# Minibinder variants against a Magnetococcales response regulator receiver protein

The binder covered two helices and the neighbouring loops of a response regulator receiver protein from Magnetococcales, a surface of mixed hydrophobic and charged side chains.

Target sequence: MATVLIIDDDMAVRELLRQILEDDGHDVTEASDGLEGVRSYQERQTDIIITDMLMPEKDGVEVIMELREFAPTARIIAISGGGRGLDAHFNLRVAEDFGAITTLAKPFTRNEVLAAVQSLLEIV

Starting minibinder, 89 residues: MEKLTREEIREVGRNAFRFFTSNNLVPDYKSPDVLELARNGYTREEILERVKELREITENPELKELAYNPEIIKFAQIALAVALEQYKQ

Co-folded model of the target and the binder:
């Protein structure tokens, strides 16, 4: 189906996303921080990137900026933790302003993940 | 305002974003007055110097009350708008 890079410092989130995506037939690569994520994408470009917004050294805003400088057509889904209140909405709005194509708030469902991926695959 | 380098844009954007997220603030960085100041209200040097103040406020618990100062919040909104405007150019 598609190749997907997951960038998130939370191992439980990465494992859940991997299970959802591989179960739907996608090929998944993981990175545990923003630096590793950018490097991984440079070594092997994927169809889709899923990045968390709140990460220690290189956050999702910086990841999005760097990926889009390197690969202007990169298809980015931004995810944000917190899951409650206005903070997730702000983080995701900033992600969209810097070029994420779609967003997911934590907690997310299987269907929400797969719908986001499908919507990016339909963009030519 | 003068064109920032790519690295400067990322520095401004990172520190403005972290300021809001670390203090659970929801900024209005797209209002007309914020955008006007982002375009015309500061020099490159002023933005870069003032962004260091945001980083210090975010990183130092003794300065945490300054994060709720309306003038500091306004500047942080302007800084985020600067990063976004420069990034899109």
């Amino acid at each position: 189906m598609a190749t997907v890079l997951i960038i998130d410092d939370d191992m439980a989130v990465r494992e859940l996303l991997r299970q959802i995506l591989e179960d739907d037939g996608h090929d998944v690569t993981e990175a545990s921080d923003g630096l590793e994520g950018v490097r991984s994408y440079q070594e092997r470009q994927t169809d889709i990137i899923i990045t968390d917004m709140l990460m220690p050294e290189k956050d999702g805003v910086e990841v999005i900026m760097e990926l889009r400088e390197f690969a202007p057509t990169a298809r980015i889904i931004a995810i944000s933790g917190g899951g409650r209140g206005l903070d997730a909405h702000f983080n995701l709005r900033v992600a969209e302003d810097f070029g994420a194509i779609t967003t997911l708030a934590k907690p997310f469902t299987r269907n929400e993940v797969l719908a986001a991926v499908q919507s990016l695959l339909e963009i030519v | 305002m003068e064109k920032l380098t790519r690295e400067e844009i990322r520095e401004v954007g990172r520190n403005a974003f972290r300021f809001f997220t670390s203090n659970n603030l929801v900024p209005d960085y797209k209002s007309p007055d914020v955008l006007e100041l982002a375009r015309n209200g500061y020099t490159r040097e002023e933005i870069l110097e003032r962004v260091k103040e945001l980083r210090e406020i975010t990183e130092n618990p003794e300065l945490k009350e300054l994060a709720y100062n309306p003038e500091i919040i306004k500047f942080a909104q302007i800084a985020l708008a600067v990063a976004l405007e420069q990034y899109k150019q």

All structures and outcomes were computed by a model, and nothing was measured in the lab. Each trial mutated the parent, meaning the best binder so far, and was compared with it. Mutations were carried forward only where stated.

Trial 1. Ala83 to Ser with Tyr87 to Phe was expected to help. In binder helix 5, Phe87 gave up a hydrogen bond to the backbone of target Phe98, but still lay against Met65 and Phe98 and added Arg68. Ser83 only grazed the target. Both were kept, though their separate effects were unknown.

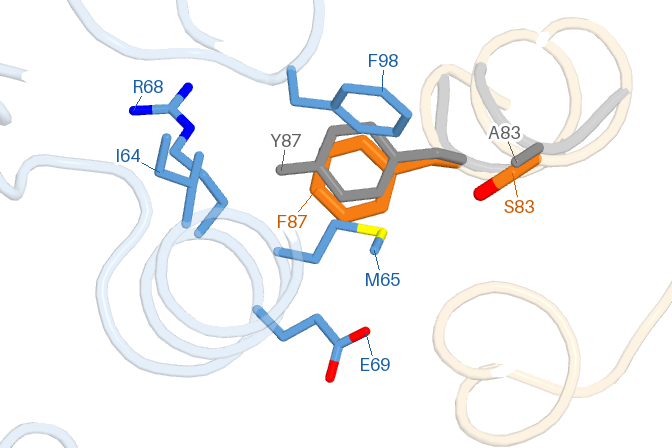
Tyr87 to Phe and Ala83 to Ser, with old side chains gray, new ones orange, and target residues including Met65, Arg68 and Phe98 blue. Here and below, any dashes link polar atoms that lie close in one sampled model; some don't hold up in repeat predictions, and the text doesn't count them.

Trial 2. With Arg10 to Tyr and Lys88 to Tyr, predicted affinity was much lower. Both tyrosines made hydrogen bonds, but position 10 in helix 1 lost its salt bridges to target Glu66 and Glu69. Neutral side chains probably could not replace that charge pairing.

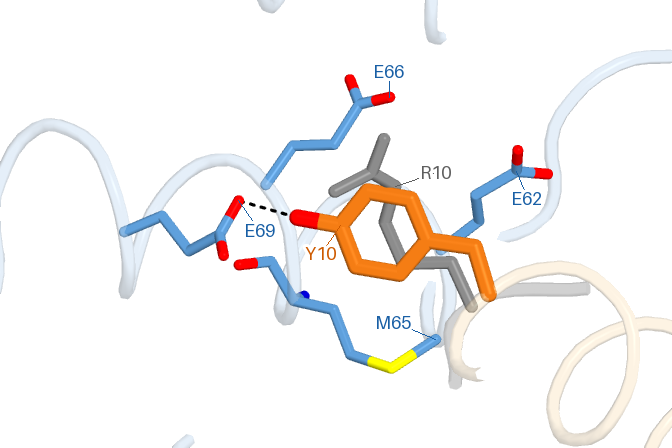
Arg10 to Tyr beside target Met65, Glu66 and Glu69.

Trial 3. Phe17 to Glu with Phe87 to Pro was far less likely to bind, by the model. The variant could not be placed reliably. In the parent, Phe17 of helix 1 sat in a largely hydrophobic target pocket including Met53, Leu54, Val61, Phe90 and Val94. Burying a charge there could be costly, as could putting proline in helix 5.

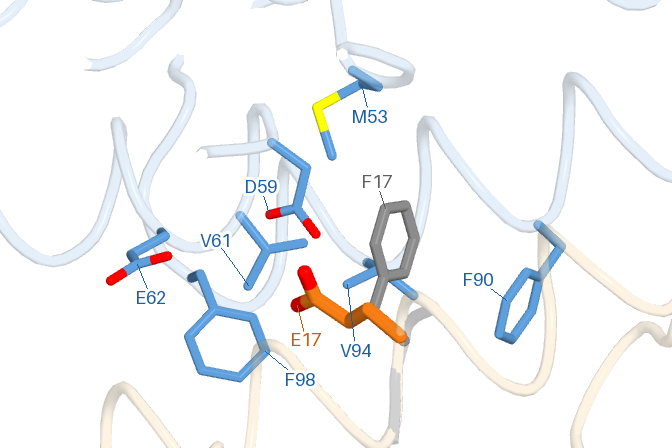
Phe17 to Glu, overlaid on the parent's pose, among target Met53, Val61, Phe90 and Val94.

Trial 4. Phe17 to Met and Phe87 to Leu gave a design predicted to bind much more weakly. Its docking was uncertain. Both replacements were hydrophobic, suggesting that at least one site also needed a ring's shape.

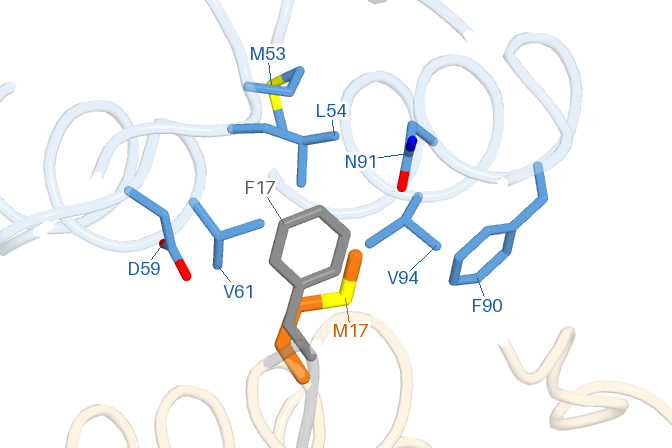
Phe17 to Met among target Met53, Leu54, Val61 and Phe90.

Trial 5. Arg14 to Glu was expected to hurt badly. The helix 1 arginine had formed a salt bridge with target Glu62. No dependable complex emerged, but repulsion between the two glutamates was a likely cause.

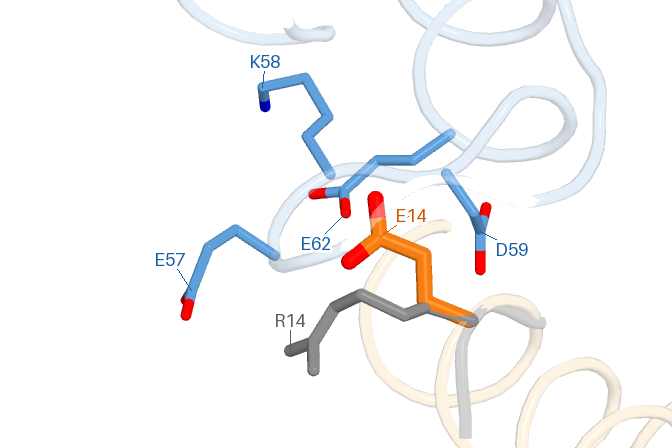
Arg14 to Glu, overlaid on the parent's pose, near target Asp59 and Glu62.

Trial 6. Predicted affinity was higher with Leu84 to Ile, which was kept. Either side chain in helix 5 rested on target Asp97 and Phe98. Nearby, binder Leu80 gained contact with target Val94 and binder Ser83 with target Phe98, so the different branching may have seated the helix better.

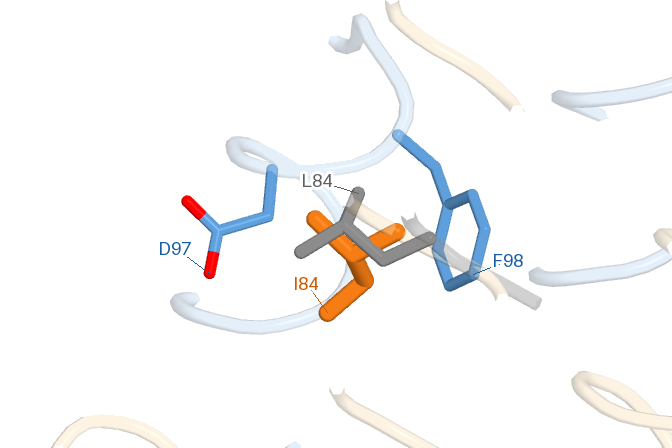
Leu84 to Ile against target Asp97 and Phe98.

Trial 7. The Leu25 to Ile variant was expected to be a stronger binder and became the parent. This loop residue went from brushing target Phe90 to having no lasting contact, so the contacts did not explain the gain.

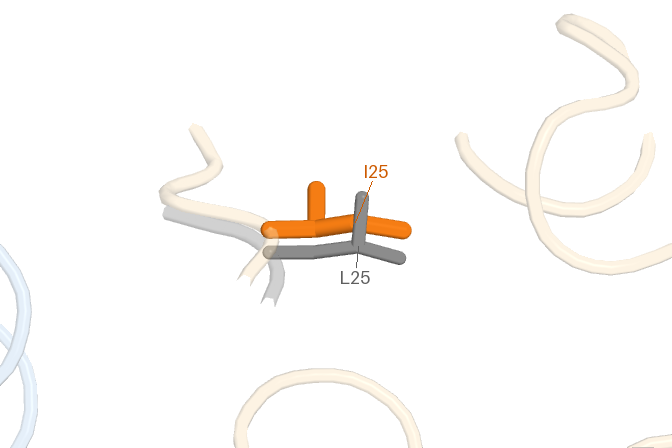
Leu25 to Ile, with no target residue close enough to draw.

Trial 8. Phe17 to Tyr left predicted affinity about the same. The ring occupied the same pocket, adding a hydrogen bond to target Asn91 and losing contact with Leu54. The hydroxyl seemed tolerated without net benefit, and Phe17 stayed.

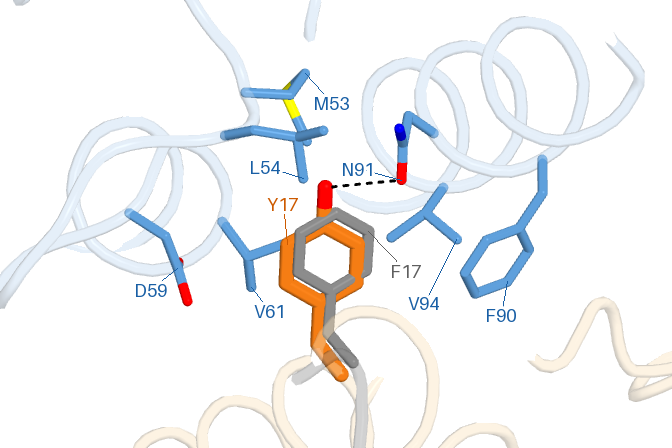
Phe17 to Tyr among target Leu54, Phe90 and Asn91.

Trial 9. With Arg18 to Glu, the binder was predicted to bind more weakly. From helix 1, the arginine had paired with target Asp59 and hydrogen-bonded to the backbone of Glu57. Glutamate lost both links and put a presumably repulsive charge near Asp59.

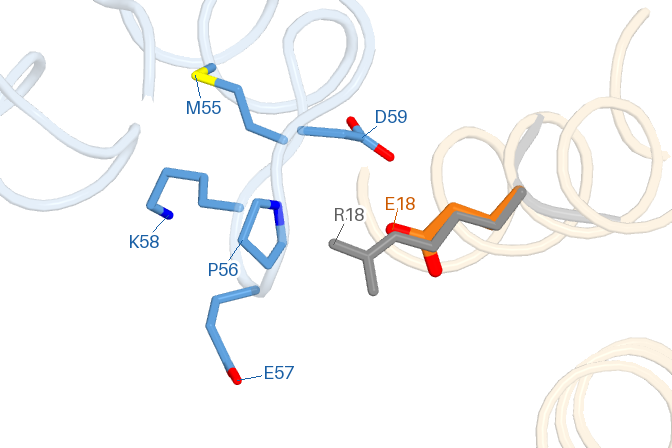
Arg18 to Glu near target Glu57 and Asp59.

Trial 10. Phe20 to Met was expected to hurt. This helix 1 position touched target Phe90 before and after, but a flexible methionine probably matched that aromatic surface less well than a ring.

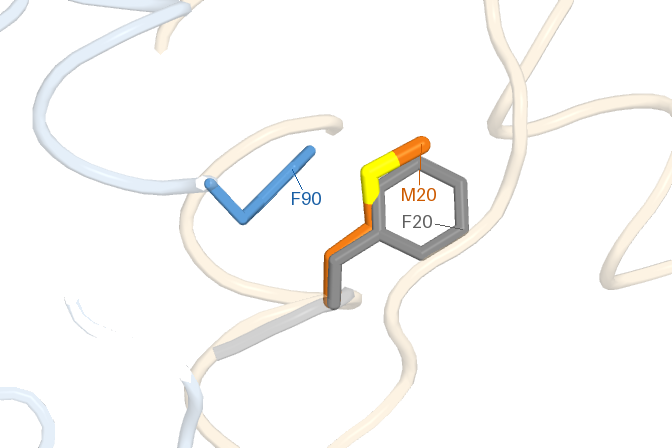
Phe20 to Met against target Phe90.

Trial 11. Tyr29 to Arg plus Lys30 to Ile made binding far less likely, by the model. In the parent's loop, Tyr29 had covered target Phe90 and Val94 and hydrogen-bonded to Asp97, with which binder Lys30 formed a salt bridge. Neither replacement held any contact, and either loss could have mattered.

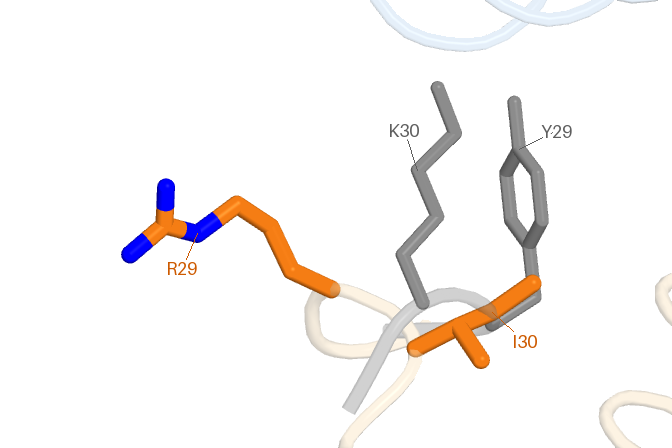
Tyr29 to Arg and Lys30 to Ile, with the parent overlaid on the new pose and no target residue near enough to draw.

Trial 12. Predicted affinity was far lower after Arg10 to Glu and Arg18 to His. Glu10 still touched target Met65 but faced the like charges of Glu66 and Glu69, while binder His18 no longer engaged the target. Losing both arginines' salt bridges probably compounded the repulsion.

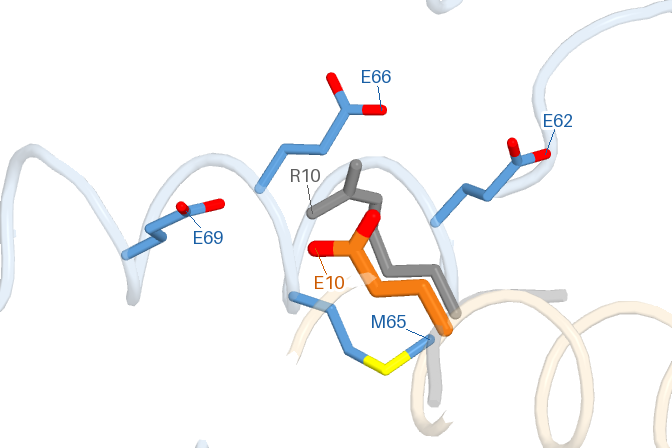
Arg10 to Glu beside target Met65, Glu66 and Glu69.

Trial 13. Phe17 to Ile was expected to give a much weaker binder. Of the target's pocket residues, isoleucine packed only against Val61 and Val94. The shorter, branched side chain apparently left much of the pocket unfilled.

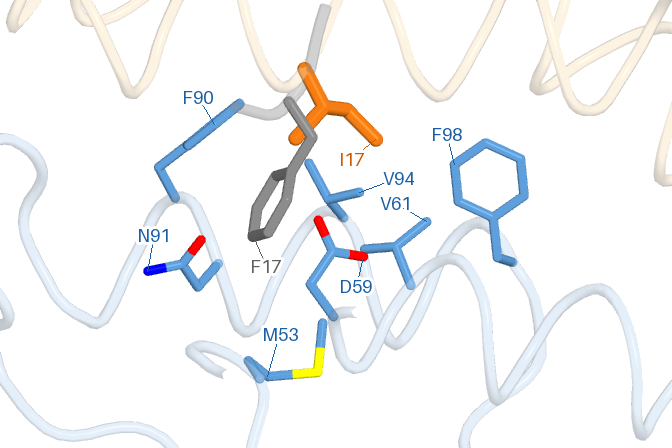
Phe17 to Ile among target Met53, Val61, Phe90 and Val94.

Trial 14. Together, Tyr29 to Leu and Ser83 to His were expected to hurt greatly. The model settled on no clear arrangement. Leucine could not supply the tyrosine's hydrogen bond to target Asp97, and histidine may have crowded target Phe98.

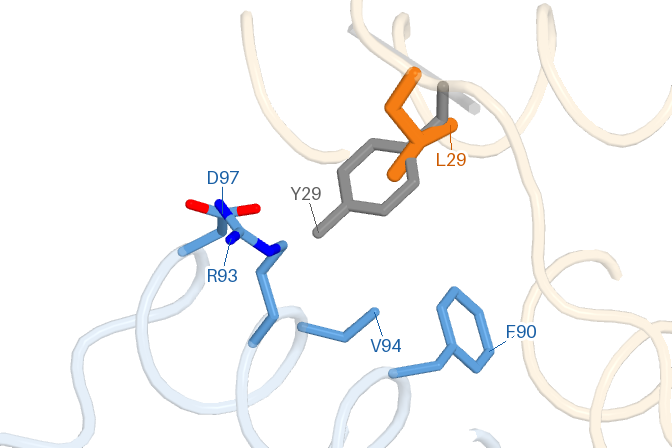
Tyr29 to Leu, overlaid on the parent's pose, near target Phe90, Val94 and Asp97.

Trial 15. Carrying Arg14 to Asp and Phe17 to Ala, the binder was predicted to bind far more weakly. It docked differently, with neither new residue engaging the target. Removing both the pocket ring and the salt bridge to target Glu62 probably undermined the original arrangement.

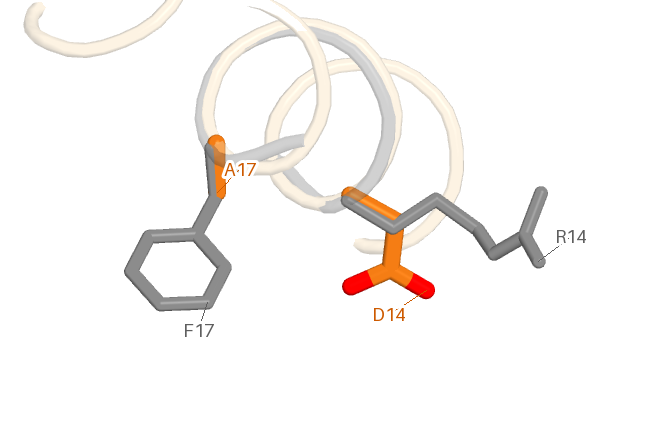
Arg14 to Asp and Phe17 to Ala, with the parent overlaid on the new pose and no target residue in drawing range.

Trial 16. The variant with Arg6 to Pro and Val26 to Ile was predicted to bind more tightly, and both mutations were kept. Pro6, early in helix 1, largely withdrew from target Glu69. In the loop, Ile26 settled against target Leu86, whereas valine had only skimmed Asp87 and Phe90. That hydrophobic contact may have helped, but neither mutation was tried alone.

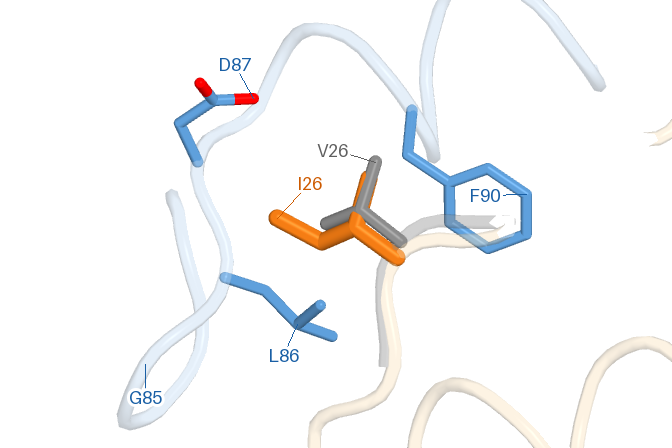
Val26 to Ile near target Leu86, Asp87 and Phe90.

Trial 17. Arg10 to Ala sharply lowered predicted affinity. Alanine retained contact with target Met65 but lost the packing and salt bridges with Glu66 and Glu69. This single mutation suggested that the long, positive side chain mattered in itself, consistent with trials 2 and 12.

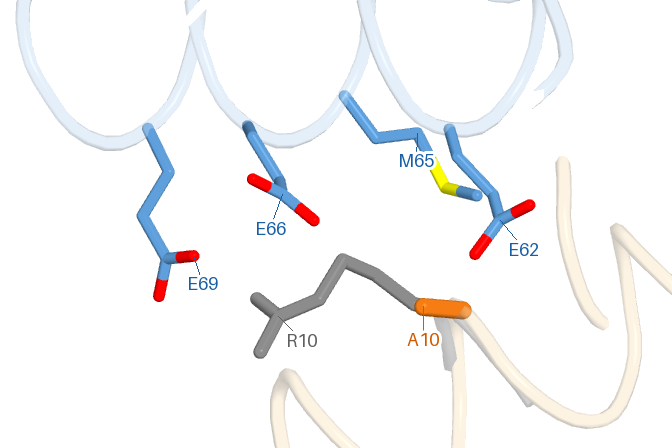
Arg10 to Ala beside target Met65, Glu66 and Glu69.

Trial 18. By the model, the Phe17 to Trp variant was much less likely to bind. Tryptophan hydrogen-bonded to target Asp59 but lost Leu54, and binder Phe20 and Leu80 both came away from target Phe90. The larger ring may have wedged the surfaces apart.

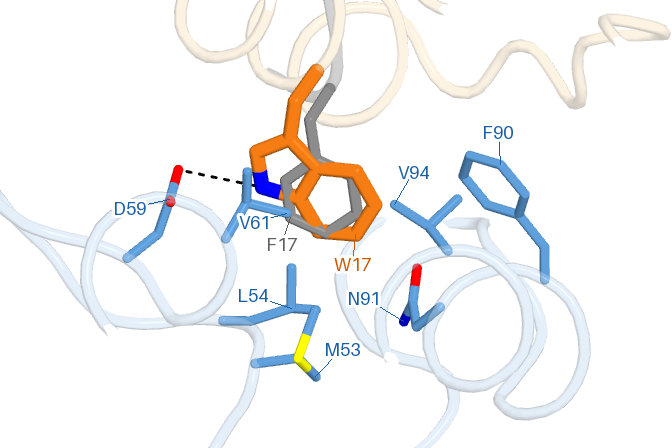
Phe17 to Trp among target Leu54, Asp59 and Phe90.

Trial 19. Gly13 to Lys with Lys30 to Tyr was expected to make a far weaker binder. Lys13, in helix 1, gained salt bridges to target Asp59 and Glu62, but binder Arg10 and Phe17 each lost some packing. Tyr30 traded the salt bridge to target Asp97 for contact with Arg93. Crowding at position 13, the lost bridge, or both may have outweighed the gains.

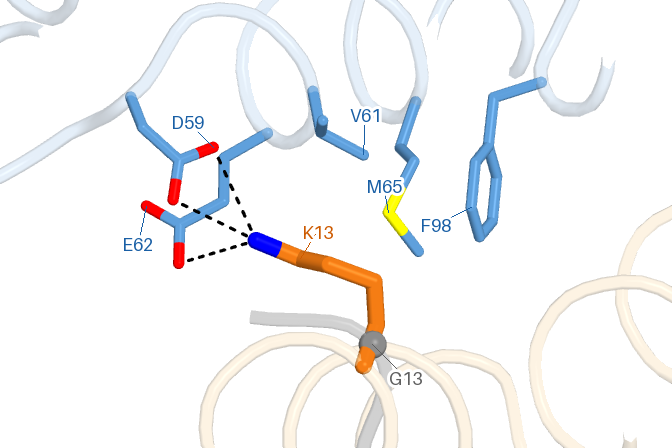
Gly13 to Lys near target Asp59, Val61 and Glu62.

The best design came from trial 16 and was predicted to bind far more tightly than the start. It carried Arg6 to Pro, Leu25 to Ile, Val26 to Ile, Ala83 to Ser, Leu84 to Ile and Tyr87 to Phe.

Final sequence: MEKLTPEEIREVGRNAFRFFTSNNIIPDYKSPDVLELARNGYTREEILERVKELREITENPELKELAYNPEIIKFAQIALAVSIEQFKQ

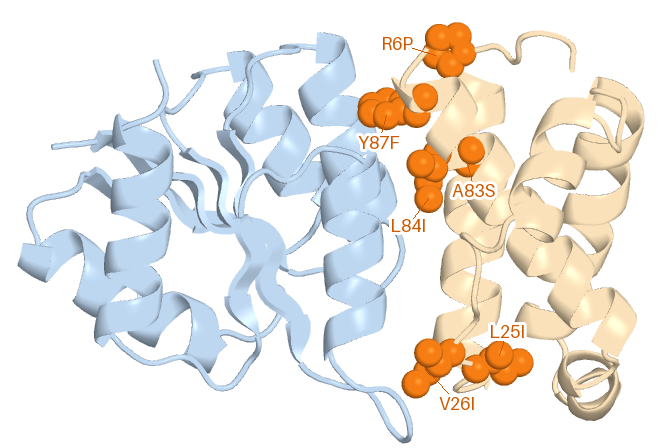
The final complex, with the target pale blue, the binder pale orange and side chains that differ from the start as orange spheres.

The predictions favored a hydrophobic centre bordered by positive charges. Binder position 17 needed Phe or Tyr to fit the target's pocket, and Phe was preferred to Met at position 20. Binder Arg10, Arg14 and Arg18 complemented the target's acidic Asp59, Glu62, Glu66 and Glu69, while binder Tyr29 and Lys30, only ever mutated alongside another residue, held target Asp97. The favored design also set Ile26 against target Leu86, and binder Ser83, Ile84 and Phe87 around target Phe98. The predictions argued against acidic residues in place of those arginines, shortening Arg10, disrupting the loop's hold on target Asp97, and putting a nonaromatic or oversized side chain at position 17.